# Fitting a minibinder to a Parapedobacter pyrenivorans ATPase

The target is an ATPase from Parapedobacter pyrenivorans, or possibly one domain of it: MNKEIKYSISKLVNAPKSIVWSVILSPDTYKEIWAAEFSGSWEKGRAFSFSGEWDGVPYQDKCSVIDRHDEKLLVYTYWSSFWNVPQREAESCIIKYEINELDEHSSELTITQTGFRDDTHYAETVTLWEDTIDFMKRVADKLYLESDS

The starting binder is a minibinder of 63 residues: SLEGMSDAEREEVLRRLRFQVQRAKRLARMYYYLYGRGDEEAKRLFEATMAFLDFLEAEISAL

A model of the two together, with the target as the first chain:
Amino acid sequence: MNKEIKYSISKLVNAPKSIVWSVILSPDTYKEIWAAEFSGSWEKGRAFSFSGEWDGVPYQDKCSVIDRHDEKLLVYTYWSSFWNVPQREAESCIIKYEINELDEHSSELTITQTGFRDDTHYAETVTLWEDTIDFMKRVADKLYLESDS
Amino acid sequence: SLEGMSDAEREEVLRRLRFQVQRAKRLARMYYYLYGRGDEEAKRLFEATMAFLDFLEAEISAL
């Protein structure tokens, strides 16, 4: 796999950027779709982690926030204990969330990742992001529908 | 046929099936949560995902 390969997926969300942003930053999002506990900080320059168990095997994913512009952009590095490579020796993935507000009632959410380790990592990550962005859309749509009624 | 499958091919098939099992378990959790939040379509998706999980586990058992 060429490590310069970039994956990107976009979804129309029937909610304003503020609601999409709240879903992205909510620990419950990752708890429910990834079975992951969020720990740390979303502030630029700060570290955070996702941890839990997949099929009984504990894991920890360690991240650092590179850039953040509220309701528009979140960029962070990502390393996983599942890689079995010490963090200092591994090239981290770069994850980017972008929100483009289309109007006062709708947004486009784009998720981008680079730094794939191999073809298997790429294929499994594509599946994960398809599931994740669909969840984020469904939660955000529902939250907005309830608030706008 | 499955009888002509090398050990390496069998291991790769098992790896792919186990990934799908993990994914199906996550999706079932997600759809159950969404149904509890009033997403009625998620009930159907949960039931379909549980059926898919049963299928995947049967496939693994046959290898």

The site on the target combines nonpolar side chains, including Ile33, Trp54 and Phe135, with acidic ones (Glu32, Asp55, Glu124, Asp131) and basic ones (Arg138, Lys142). The binder lays its first helix across this surface, while its loop and second helix approach the basic residues.

All structures and binding effects described here come from computation, not measurement. Every replacement is made in the binder, and each mutant is built from, and compared with, the best design so far.

## The second helix and the far end of the first

True or false: glutamate in place of Leu45 favors binding? True, and the predicted gain is large. On the second helix, leucine only grazes the target's Arg138, whereas glutamate forms a salt bridge with it. A negative side chain probably suits this spot because it answers the arginine's positive charge. Glu45 is carried forward.

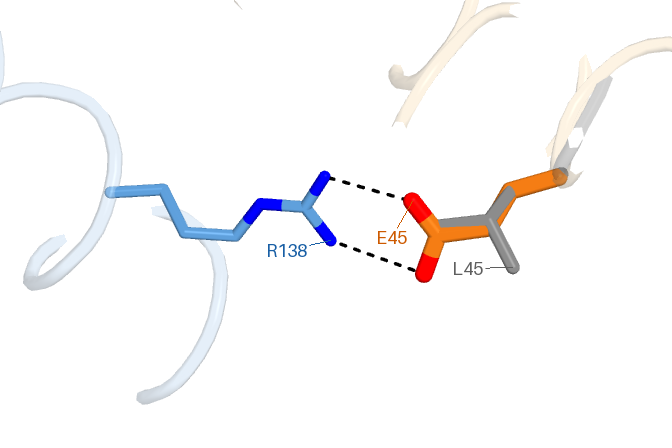
Glutamate (orange) in place of Leu45 (gray), with the target's Arg138 (blue). Here and below, any dashes link polar atoms that lie close in one sampled model; only those that persist from model to model count as bonds in the text.

Should we expect weaker binding with leucine in place of Tyr33? Yes, far weaker by prediction. The tyrosine, on the first helix, rests against the target's Glu32 and Phe135, and with leucine the binder cannot be placed reliably. Leucine may fit that surface poorly in this setting, though without a dependable structure this remains a guess.

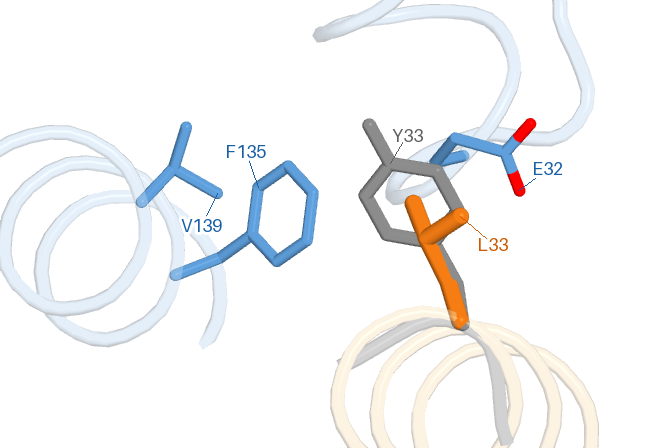
Leucine in place of Tyr33, laid onto the earlier pose, with target Glu32, Phe135 and Val139.

Would a mutant with tyrosine in place of Arg26, threonine in place of Arg29 and alanine in place of Gly38 be preferred? No, the best design so far is predicted to bind far better. Arg26 lies against target Trp34 and pairs with target Asp131. Arg29 pairs with target Glu32 and hydrogen-bonds to the backbone of target Lys31, while the backbone of Gly38, in the loop, bonds to target Lys142. The mutant has no convincing placement. Lost charges, a bulky ring or a less flexible loop could each be responsible.

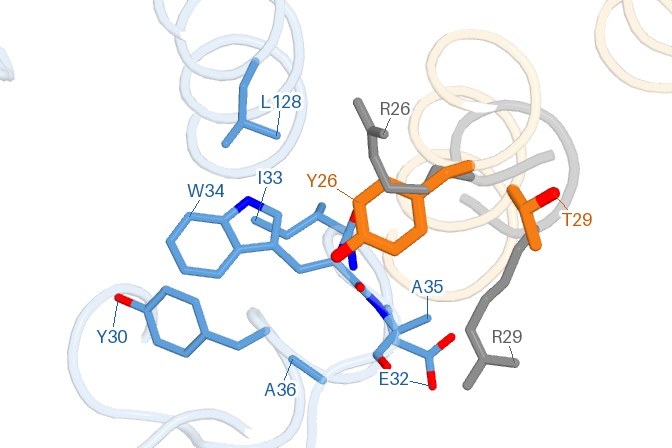
Tyrosine in place of Arg26 and threonine in place of Arg29, laid onto the earlier pose, with target residues including Glu32, Trp34 and Leu128.

Is it bad news to put lysine in place of Arg23, leucine in place of Arg29 and leucine in place of Glu45? Yes, predicted binding suffers badly. The original residues form salt bridges with the target's Asp131, Glu32 and Arg138, respectively, and Arg23 also leans on target Thr127. No trustworthy complex emerges for the mutant. Lysine keeps a charge but the leucines cannot form salt bridges, so lost charge pairing is a plausible cause.

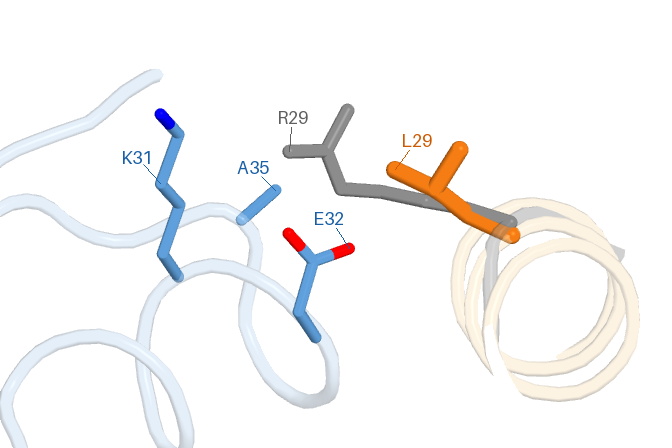
Leucine in place of Arg29, laid onto the earlier pose, with target Lys31, Glu32 and Ala35.

## The binding face of the first helix

True or false: asparagine in place of Arg26 helps binding? True, the prediction improves. Arginine's packing against target Trp34 and its salt bridge to target Asp131 give way to glancing contacts with the target's Glu32, Ile33, Trp34, Ala35 and Trp54. Elsewhere, the binder's Phe19 gains packing against target Trp54 and Leu128, and its Arg23 also reaches that leucine. The smaller side chain may let the helix settle more snugly, which would repay the lost salt bridge. Asn26 is carried forward.

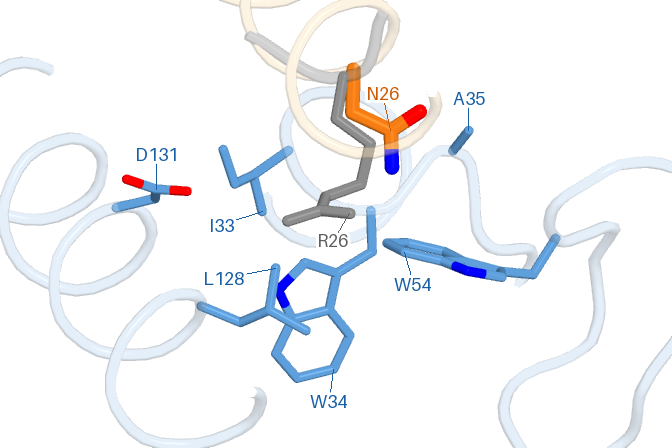
Asparagine in place of Arg26, with target residues including Trp34, Trp54, Leu128 and Asp131.

Should the mutant with valine in place of Tyr33 bind worse? Yes, it is predicted to be much worse. Tyrosine's contacts with the target's Glu32 and Phe135 are again at stake, and again the binder's position becomes uncertain. With the rest of this sequence unchanged, a smaller aliphatic side chain seems a poor substitute.

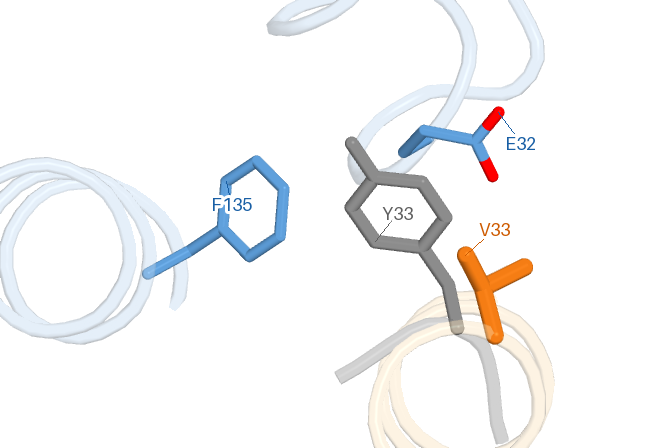
Valine in place of Tyr33, laid onto the earlier pose, with target Glu32 and Phe135.

Would isoleucine in place of Gln22 be the better choice? No, modelled binding is far stronger with glutamine. Gln22 sits against target Trp54 and hydrogen-bonds to the backbone of target Asp55. Isoleucine has no side-chain amide to make that bond, which may be why the mutant finds no clear seat.

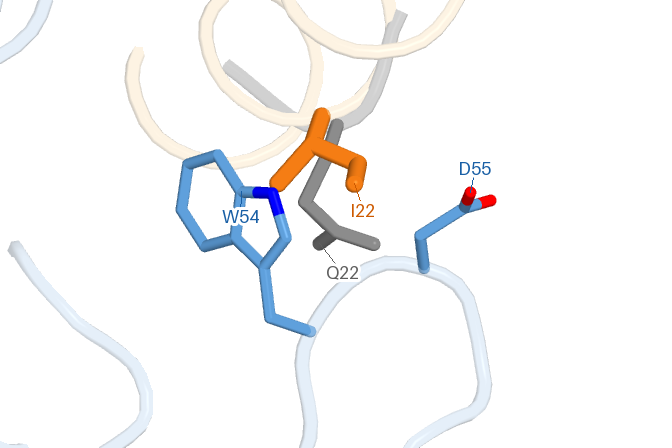
Isoleucine in place of Gln22, laid onto the earlier pose, with target Trp54 and Asp55.

Does lysine in place of Leu34 spell trouble? Yes, computed binding drops sharply. Leucine nestles against the target's Phe135 and Arg138, and the mutant cannot be positioned with confidence. Lysine would bring a positive charge to a nonpolar contact beside an arginine, a likely mismatch on both counts.

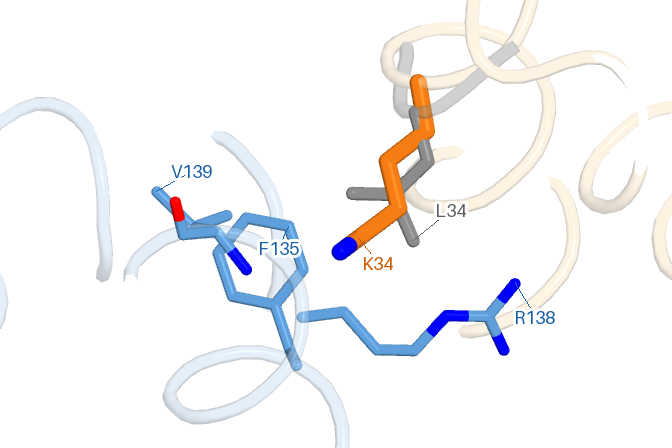
Lysine in place of Leu34, laid onto the earlier pose, with target Phe135, Arg138 and Val139.

## Both helices and the connecting loop

True or false: binding benefits from methionine in place of Phe19, glutamine in place of Leu34 and glutamate in place of Asp39? False; it is predicted to weaken greatly. Phe19 contacts the target's Trp54, Glu124 and Leu128, Leu34 meets target Phe135 and Arg138, and Asp39 pairs with that arginine from the loop. The mutant yields no reliable complex. It loses a ring, makes a nonpolar contact polar and lengthens an acid, and these effects cannot be separated.

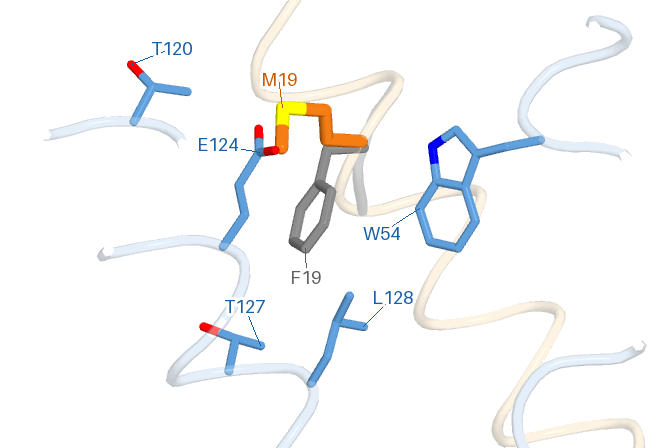
Methionine in place of Phe19, laid onto the earlier pose, with target residues including Trp54, Glu124 and Leu128.

Should alanine in place of Lys43 weaken binding? No, the prediction is about the same. Neither side chain at this second-helix position keeps a steady contact with the target, so there is presumably little to lose or gain. Lys43 stays.

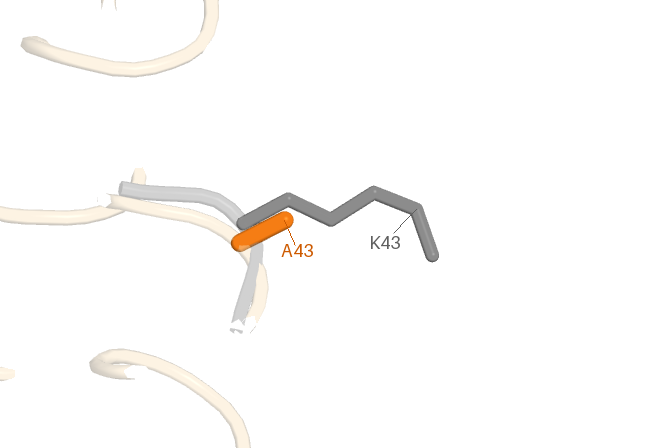
Alanine in place of Lys43, with no target residue near enough to draw.

Would we prefer phenylalanine in place of Arg23, histidine in place of Tyr31 and glutamate in place of Asp39? No, the best design so far is expected to bind much better. There, Arg23 lies along the target's Thr127 and Leu128 and pairs with its Asp131, while Tyr31 brushes target Arg138 and Asp39 pairs with it. The mutant sits differently: Phe23 meets the target's Trp21, Ser22 and Leu25, His31 touches and hydrogen-bonds to target Asp28, and Glu39 has no steady partner. These new contacts apparently do not make up for the old ones.

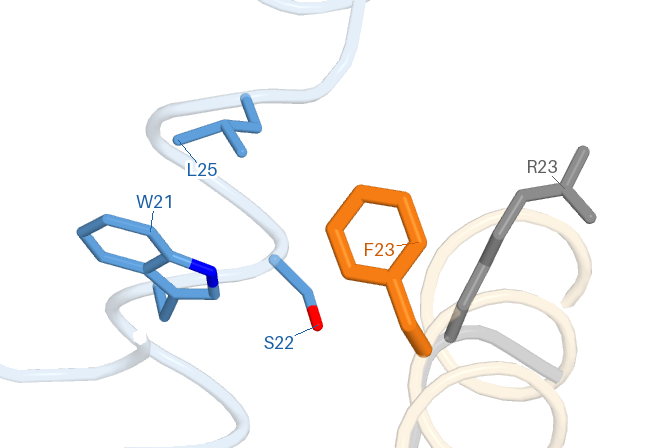
Phenylalanine in place of Arg23, with the old binder laid onto the new pose beside target Trp21, Ser22 and Leu25.

Is it bad news to have methionine in place of Arg37, glycine in place of Asp39 and isoleucine in place of Glu41? Yes, the predicted loss is large. Arg37 forms a salt bridge with target Glu146, Asp39 forms one with target Arg138, and Glu41 just reaches that arginine. All become uncharged, and the binder's placement is left in doubt. Charge matching around the loop probably matters, though no single replacement can be blamed.

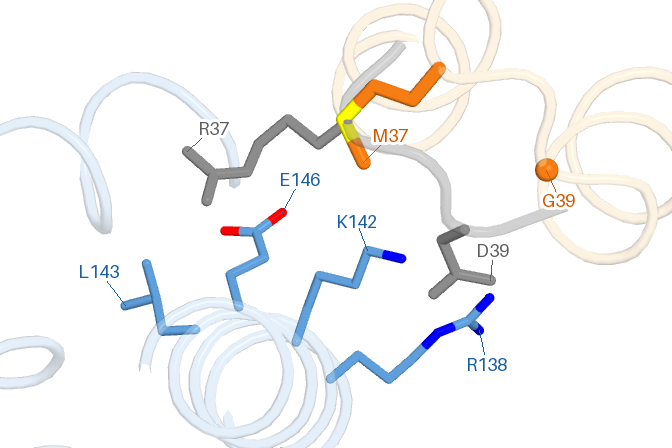
Methionine in place of Arg37 and glycine in place of Asp39, laid onto the earlier pose, with target Arg138, Lys142, Leu143 and Glu146.

## Around the target's Trp54 and Phe135

True or false: tyrosine in place of Phe19 favors binding? False; predicted binding is weaker. Tyrosine keeps the packing against target Trp54 and Glu124 and adds a hydrogen bond to the latter's backbone. However, both it and the binder's Arg23 lose their packing against target Leu128. Accommodating the hydroxyl may cost more in fit than the bond returns.

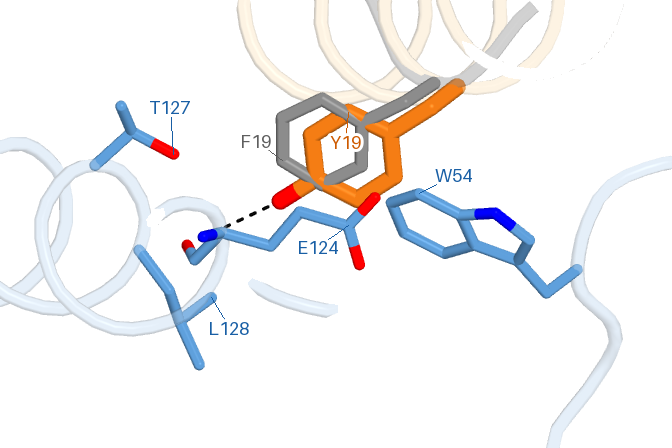
Tyrosine in place of Phe19, with target Trp54, Glu124, Thr127 and Leu128.

Should the mutant with isoleucine in place of Met30 bind less well? Yes, far less well by prediction. Both side chains press against the target's Ile33 and Phe135, although the binder's Arg23 loses its contact with target Leu128. These contacts do not explain so large a drop. Perhaps branched isoleucine fits less easily than flexible methionine.

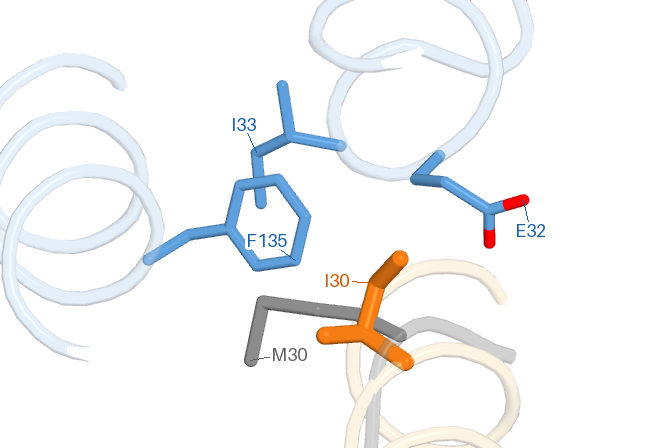
Isoleucine in place of Met30, with target Glu32, Ile33 and Phe135.

Would glycine in place of Arg18, leucine in place of Gln22 and methionine in place of Ala42 make a preferable binder? No, the best design so far has a wide predicted lead. Arg18 and Ala42 only skim the target's Asp55 and Arg138, respectively, whereas Gln22 engages target Trp54 and the backbone of target Asp55. The mutant has no dependable placement. Losing the glutamine is a suspect, as with isoleucine earlier, but glycine may also loosen the helix.

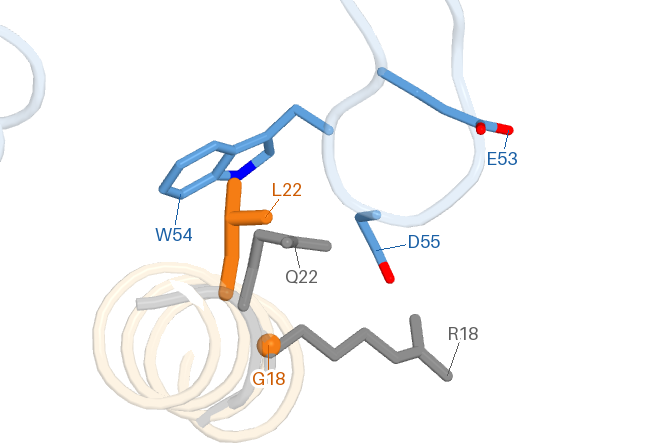
Leucine in place of Gln22 and glycine in place of Arg18, laid onto the earlier pose, with target Glu53, Trp54 and Asp55.

## The charged rim of the site

Is there harm in phenylalanine in place of Arg18, histidine in place of Tyr31 and phenylalanine in place of Ala42? Yes, modelled binding falls steeply. Arg18 lightly touches target Asp55, and Tyr31 and Ala42 lightly touch target Arg138. Such faint contacts hardly explain why the mutant lacks a credible bound position, though the added rings might crowd their surroundings.

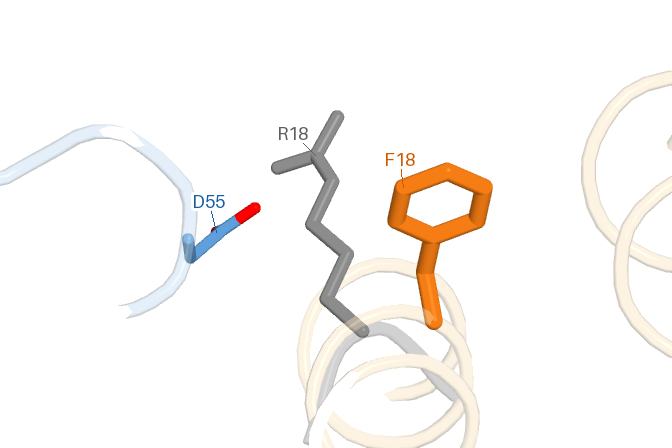
Phenylalanine in place of Arg18, laid onto the earlier pose, with target Asp55.

True or false: tyrosine in place of Arg29 strengthens binding? False; predicted binding is essentially unchanged. The salt bridge to target Glu32 gives way to packing against that residue, which the binder's Met30 now touches too. Packing seems to compensate for the lost charge pair. Arg29 stays.

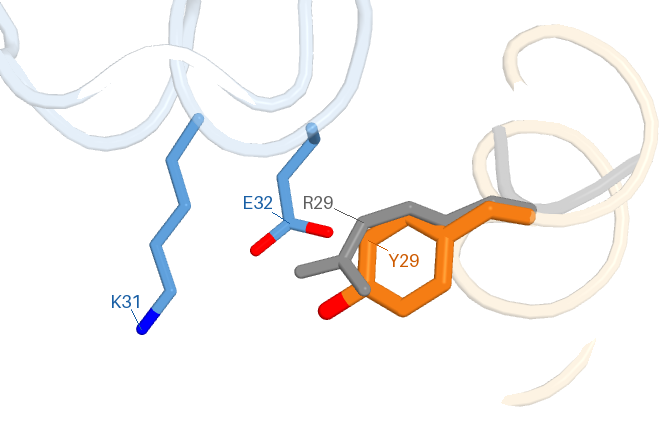
Tyrosine in place of Arg29, with target Lys31 and Glu32.

Should we expect poorer binding with alanine in place of Glu41? Yes, the prediction is far poorer. This second-helix glutamate makes only marginal contact with target Arg138, yet without it the binder has no assured position. Direct contact does not account for this; longer-range attraction to the target's basic patch might.

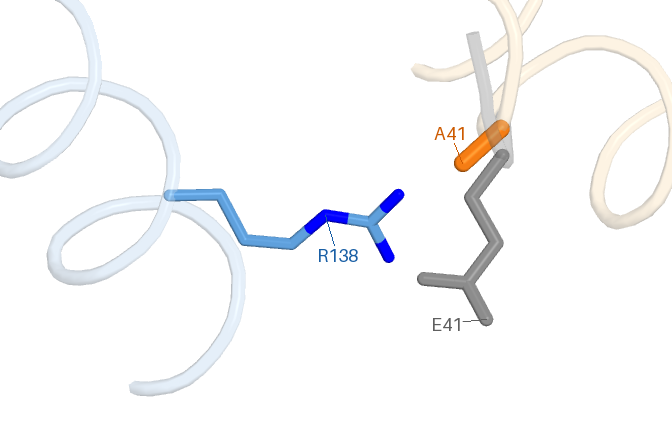
Alanine in place of Glu41, laid onto the earlier pose, with target Arg138.

Would a mutant with threonine in place of Tyr32, valine in place of Tyr33 and glutamate in place of Met50 be preferred? Yes, it is predicted to bind better. Val33 meets the target's Glu32 and Phe135, as tyrosine does. Binder positions 32, on the first helix, and 50, on the second, have no steady target contact before or after. Meanwhile, Arg29 trades its salt bridge with target Glu32 for packing against it and hydrogen bonds to the backbone of target Glu32 and Ile33.

Valine alone at position 33 fares badly, so its effect appears to depend on one or both companions, perhaps through a shift in how the helix sits. All three replacements are kept.

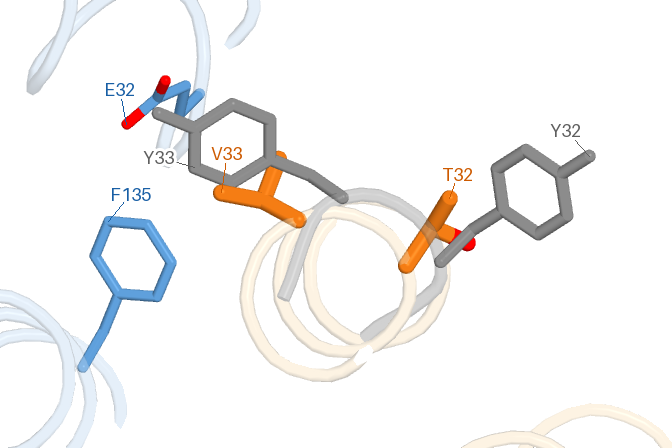
Valine in place of Tyr33 and threonine in place of Tyr32, with target Glu32 and Phe135.

## The whole interface

The best design overall carries Asn26, Thr32, Val33, Glu45 and Glu50. Its interface is modelled with confidence, and it is predicted to bind far better than the starting binder.

Its sequence is: SLEGMSDAEREEVLRRLRFQVQRAKNLARMYTVLYGRGDEEAKREFEATEAFLDFLEAEISAL

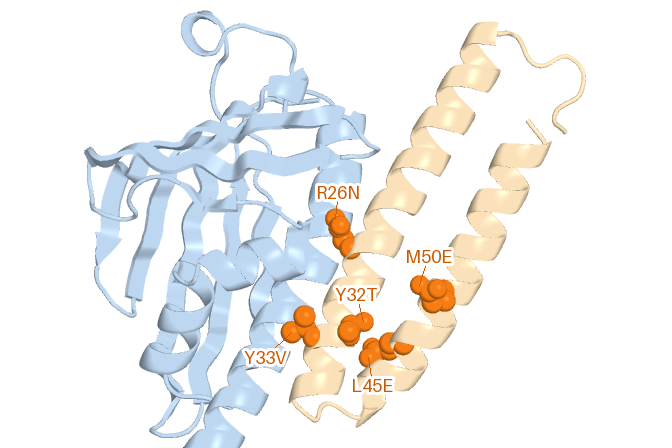
The final complex, with the target pale blue, the binder pale orange and side chains that differ from the start as orange spheres.

Along the binder's first helix, the predictions favor well-fitted nonpolar side chains: Phe19 against the target's Trp54 and Leu128, Met30 against its Ile33 and Phe135, and Leu34 against its Phe135, Arg138 and Val139. Among these they favor Gln22, whose amide can reach the target's backbone, and a compact asparagine at position 26. Arg23 retains a salt bridge to target Asp131, though its contribution is never tested alone. Position 29 accepts arginine or tyrosine.

Around the binder's loop and second helix, the predictions favor acids near target Arg138. Single replacements support Glu41 and Glu45, the latter despite its closeness to the target's negatively charged Asp134. The case for Asp39 rests on its salt bridge and on combined replacements.

The predictions argue against removing those acids, putting an aliphatic side chain at binder position 22, or placing lysine at 34. Even conservative changes, such as tyrosine at 19 or isoleucine at 30, are disfavored. At position 33, they favor keeping tyrosine unless valine comes with the accompanying Thr32 and Glu50.